Engineer: The target is an Rmf/CrpP family protein from the Rhizobium/Agrobacterium group.

Target sequence: MVDEDELFSRCFEEGRRAARIGRAVASNPYLDVTGAELPAWVEGFASVETSILPPSERAGIFNAGHDAGERGEPAASCPHLNDDDPERMEIWLLGYAPNVEPVVSGL

Starting minibinder: SPVEALLAAQREVLIVLAEKRGKSVERIVRIFDRGQRRIEAKLRRDSSPRAQAELREDAIRLFRRVIRIIRA

All structures and effects on binding discussed here are computed rather than measured.

What does E12F do in the binder's first helix?

Analyst: Computed binding goes down sharply. E12 rests against target A75 and hydrogen-bonds to its backbone. Phenylalanine cannot make that bond, which may explain the loss, though this candidate cannot be reliably placed on the target.

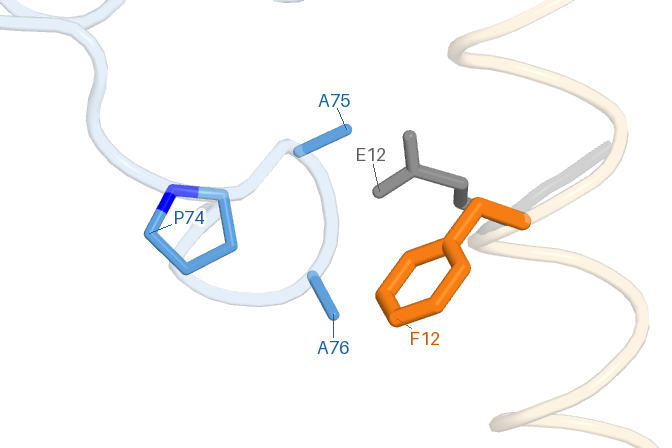
E12F is overlaid on the earlier pose, with the old side chain gray, the new one orange and target P74, A75 and A76 blue. Dashes in these pictures mark polar contacts in a single prediction; some don't hold up in repeat predictions, and the text doesn't count them.

Engineer: What about Q10M, in the same helix?

Analyst: The modelled interface improves, making this candidate the incumbent. Both side chains only graze target L93, and binder I60 loses contact with target R20. Methionine may suit a leucine neighbour better, but the contacts offer no clear explanation.

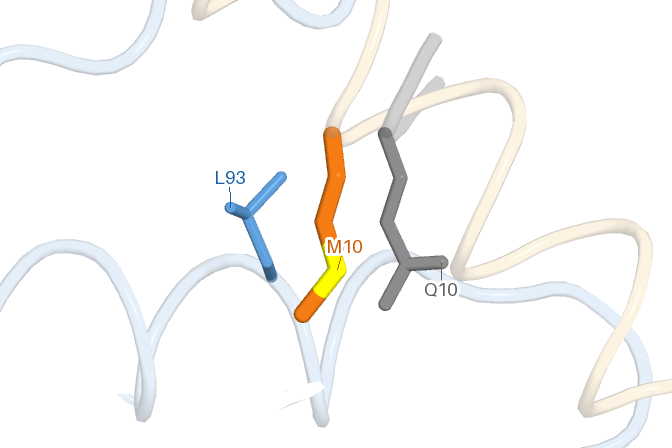
Q10M is shown beside target L93.

Engineer: With M10 in place, how does A53D fare in the third helix?

Analyst: Computed binding is essentially unchanged, so A53 stays. Alanine touches target E13, and its backbone hydrogen-bonds to target R16. Aspartate only brushes target E14 and R17, and binder R56 loses its salt bridge to target E13, apparently at little net cost.

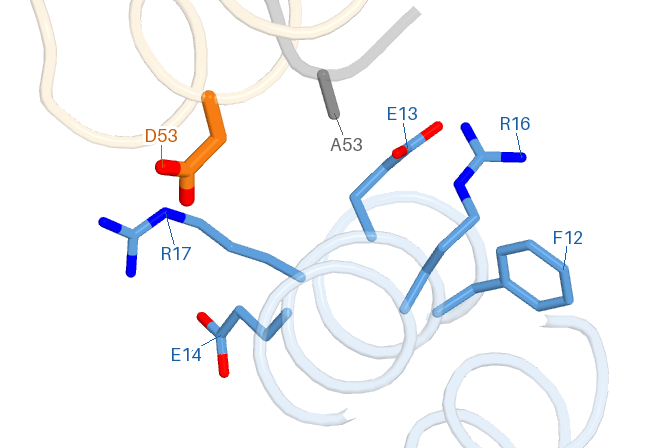
A53D appears with target E13, E14, R16 and R17.

Engineer: And R50H, a turn earlier?

Analyst: The predicted effect is neutral, and the incumbent stands. R50 forms a salt bridge with target D5 and a backbone hydrogen bond with target S9, whereas histidine merely skims target R10 and E14. Binder I60 regains target R20, which might compensate.

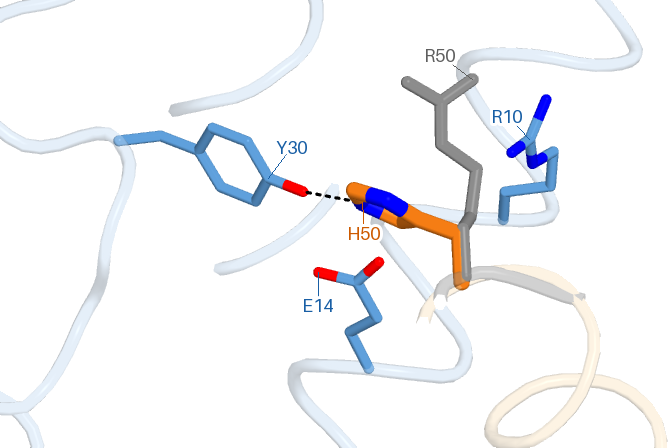
R50H is shown near target R10, E14 and Y30, with the old binder overlaid on the new pose.

Engineer: Back in the first helix, what happens with A9V?

Analyst: The modelled interface deteriorates badly. A9 sits against target Y96, and branched valine may be too bulky there. That remains an inference, since the candidate has no dependable predicted placement.

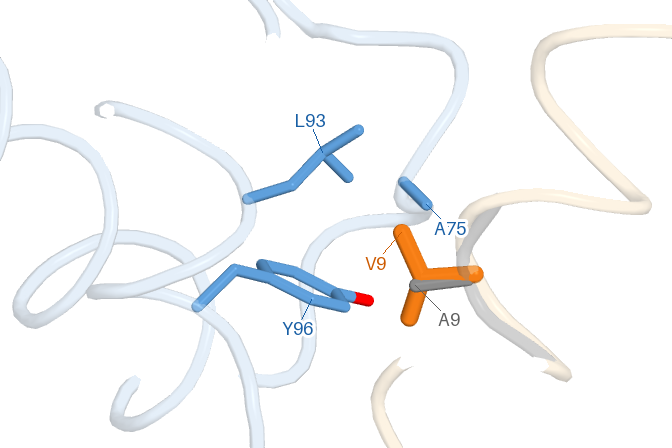
A9V is overlaid on the earlier pose beside target A75, L93 and Y96.

Engineer: How about P49N, near the start of the third helix?

Analyst: The predicted effect is strongly negative. Proline lies against target E6 and S9, while asparagine finds no lasting contact. Binder A53 also loses its backbone bond to target R16, and binder R64 approaches the like-charged target R20. Proline's rigid ring may help seat this end of the helix.

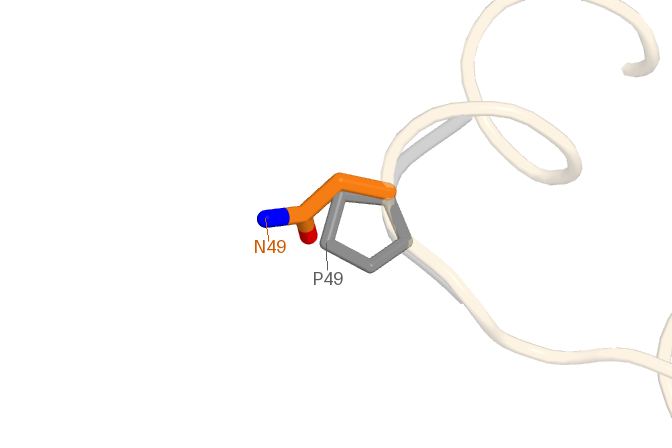
P49N is shown with the old binder overlaid on the new pose and no target residue near enough to draw.

Engineer: What does I60E do farther along that helix?

Analyst: Computed binding goes down. Isoleucine nestles against target E90 and L94; glutamate instead forms salt bridges with target R16 and R20. Binder R50, A53 and R56 also lose interactions. The new charge pairs apparently cannot make up for these losses and the missing hydrophobic contact.

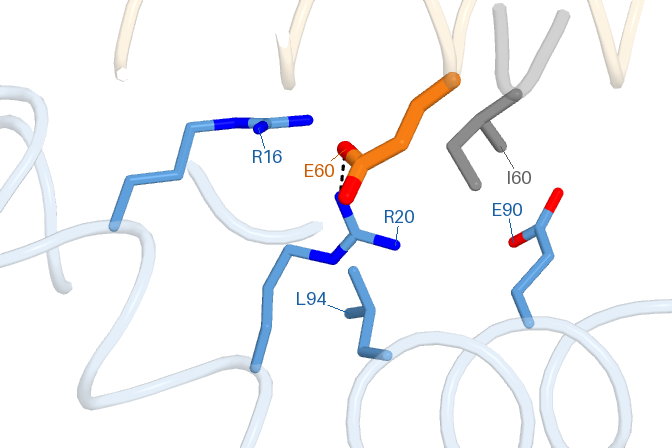
I60E appears among target R16, R20, E90 and L94.

Engineer: And R64A, one turn on?

Analyst: The modelled interface deteriorates. R64 lies along target E90 and forms salt bridges with target E49 and E90. Alanine hardly reaches E90, and binder A53 loses contact with target E13. This acidic patch seems to favor a long, positive side chain.

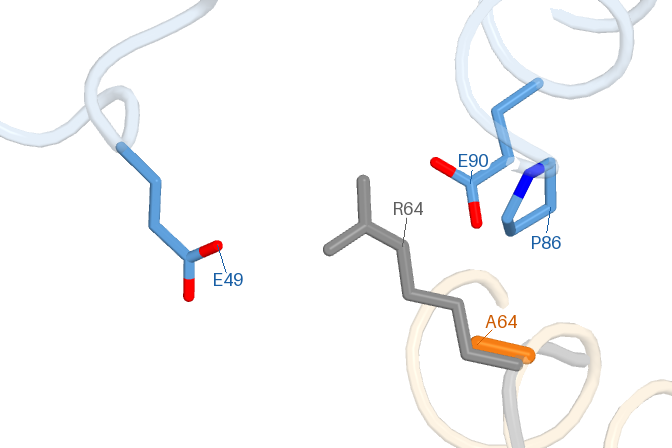
R64A is shown with target E49, P86 and E90.

Engineer: What comes of A9S?

Analyst: Computed binding goes down steeply. Serine still meets target Y96, but binder E12 loses its hydrogen bond to target A75, and binder R50 no longer rests on target S9. Serine is small, so bulk alone is an unlikely explanation; its hydroxyl may be poorly accommodated.

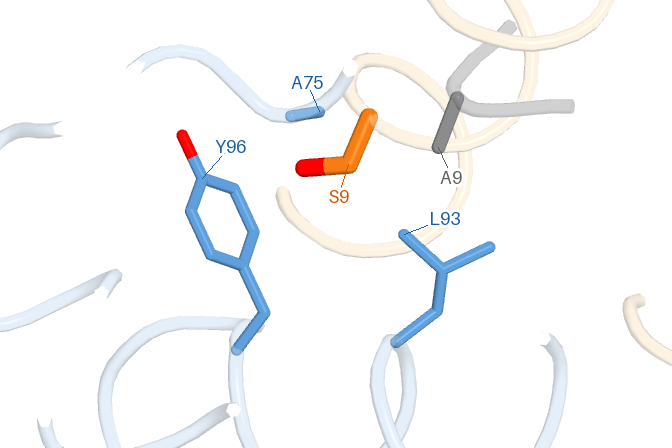
A9S appears beside target A75, L93 and Y96.

Engineer: How does F63K fare in the third helix?

Analyst: It has a large negative predicted effect. The ring covers target M89, E90 and L93, while lysine keeps only E90, adding a salt bridge. Binder V13 and L17 also lose target L93 and M89, respectively, suggesting that F63 supports a hydrophobic cluster spanning both helices.

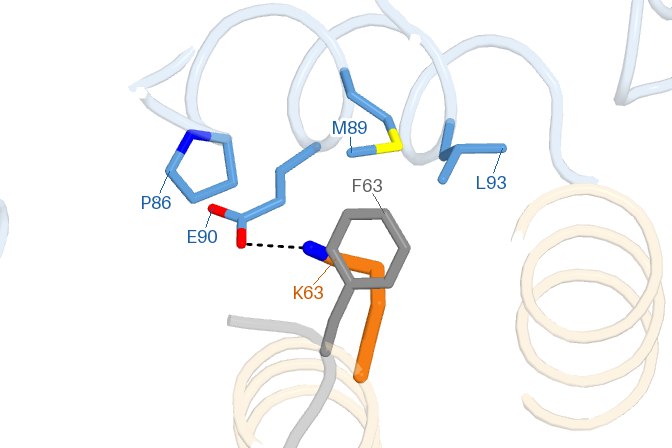
F63K is shown with target P86, M89, E90 and L93.

Engineer: What about R56E, in that same helix?

Analyst: Computed binding goes up greatly, and this candidate becomes the incumbent, retaining M10. R56 pairs with target E13; glutamate instead forms a salt bridge with target R17 and lies against both R17 and L94. Binder D46 gains a salt bridge to target R10, and binder E54 a hydrogen bond to target S9, although binder R50 and A53 lose some interactions. Matching R17's charge may let the whole region settle better.

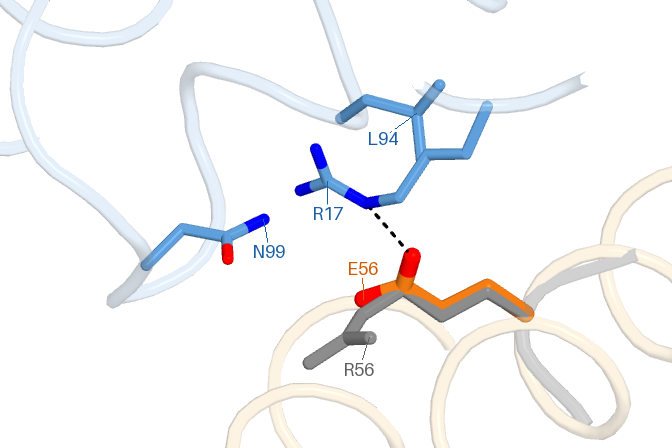
R56E is shown near target R17, L94 and N99, with the old binder overlaid on the new pose.

Engineer: On that background, what does K20R do in the first helix?

Analyst: The modelled interface holds about level, so K20 stays. Lysine lightly touches target L81 and N82, while arginine hydrogen-bonds to N82 and binder A53 gains contact with target R17. Either long, positive side chain seems acceptable.

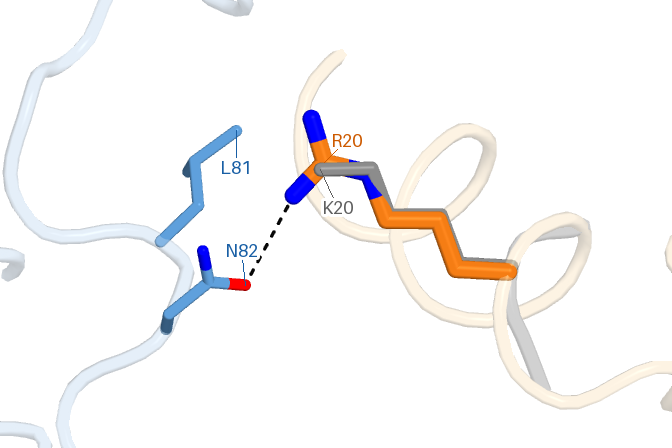
K20R appears beside target L81 and N82.

Engineer: And the mutation A9K?

Analyst: The modelled interface deteriorates severely. Lysine keeps alanine's contact with target Y96 and also reaches target A75. Fitting a long, charged side chain into these largely nonpolar surroundings probably costs more than the added contact returns.

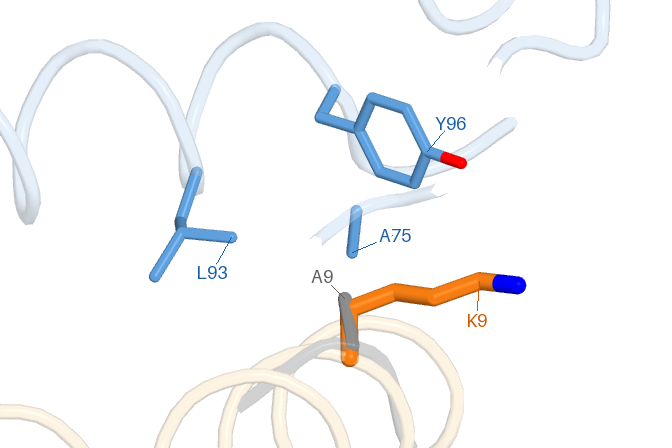
A9K is shown with target A75, L93 and Y96.

Engineer: What happens with A9Q?

Analyst: The predicted effect is again strongly negative. Glutamine likewise touches target A75 and Y96, but carries no charge. Together with valine, serine and lysine, it suggests that this position needs to be both tiny and nonpolar.

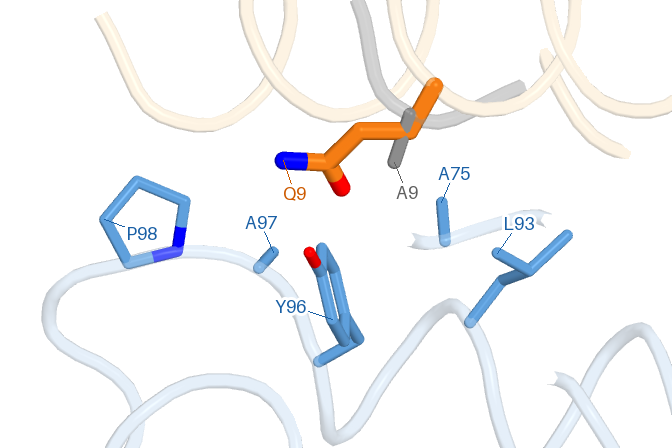
A9Q appears among target A75, L93, Y96, A97 and P98.

Engineer: How about E57K in the third helix?

Analyst: Computed binding goes down. Despite lying near the like-charged target E13, E57 forms salt bridges with target R16 and R20. Lysine instead meets target E49 and hydrogen-bonds to the backbone of target S47. The binder shifts, and its A5 and D46 lose target P98 and R10, respectively. Repulsion from the arginine pair is a plausible cause.

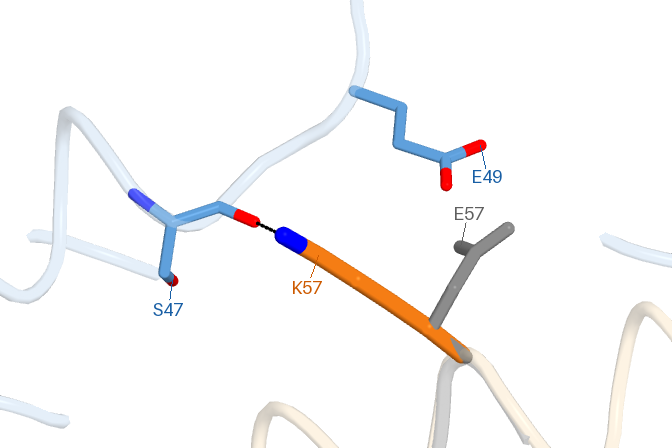
E57K is shown near target S47 and E49, with the old binder overlaid on the new pose.

Engineer: What does V13A do in the first helix?

Analyst: Its predicted effect is negative. Valine fits against target A75, L81 and L93, whereas alanine only grazes L81, probably leaving hydrophobic space unfilled.

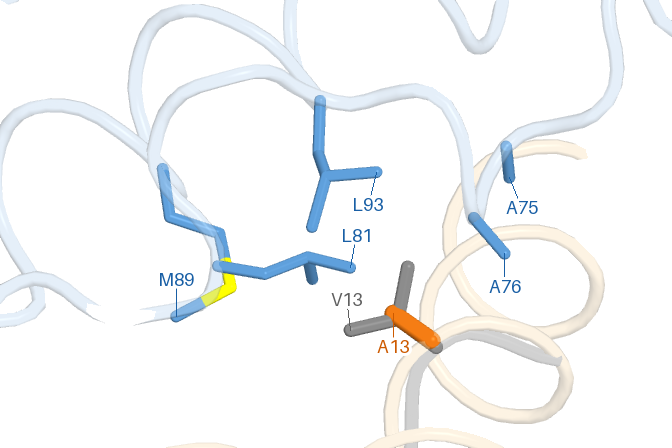
V13A appears with target A75, L81, M89 and L93.

Engineer: And S48Y, at the start of the third helix?

Analyst: Computed binding goes up, giving a new incumbent. Serine scarcely meets target R10, tyrosine has no consistent target contact, and binder D46 loses its salt bridge to R10. These contacts do not explain the gain.

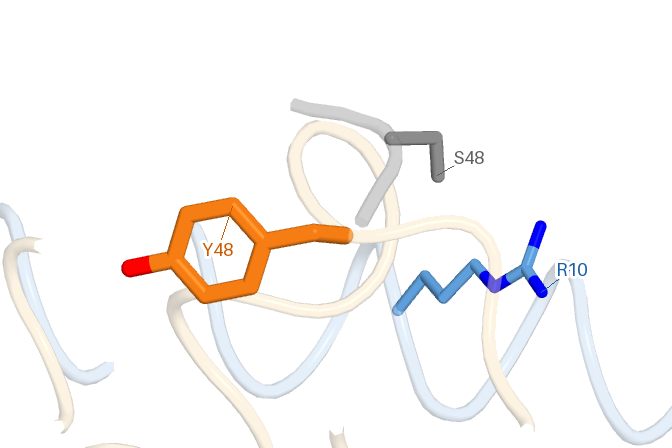
S48Y is shown with target R10.

Engineer: Which design is best overall?

Analyst: The one carrying Q10M, S48Y and R56E, whose computed binding is far above the starting design's.

Its sequence: SPVEALLAAMREVLIVLAEKRGKSVERIVRIFDRGQRRIEAKLRRDSYPRAQAELEEDAIRLFRRVIRIIRA

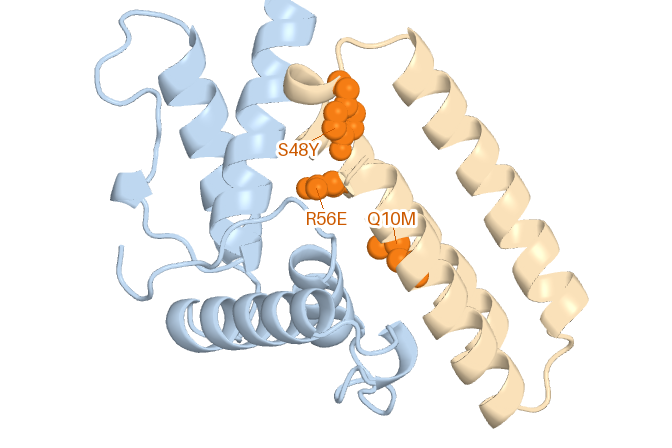
The final complex shows the target in pale blue and the binder in pale orange, with M10, Y48 and E56 as orange spheres.

Engineer: What does this target want from a binder?

Analyst: The predictions favor a closely fitted hydrophobic centre: tiny binder A9 against target Y96, and larger nonpolar V13, I60 and F63 over the target's L81, M89, L93 and L94. Around it, they favor acidic binder residues at 56 and 57 facing target R17, R16 and R20, and positive binder R64 facing target E90. They also favor keeping binder P49, and the hydrogen bond from binder E12 to target A75. Binder M10 and Y48 help for unclear reasons, while positions 20, 50 and 53 tolerate the mutations tried.

The predictions argue against adding bulk or polarity at binder position 9, putting phenylalanine at 12, shrinking 13 or 64, making 57 positive, or trading hydrophobic contact at 60 or 63 for salt bridges.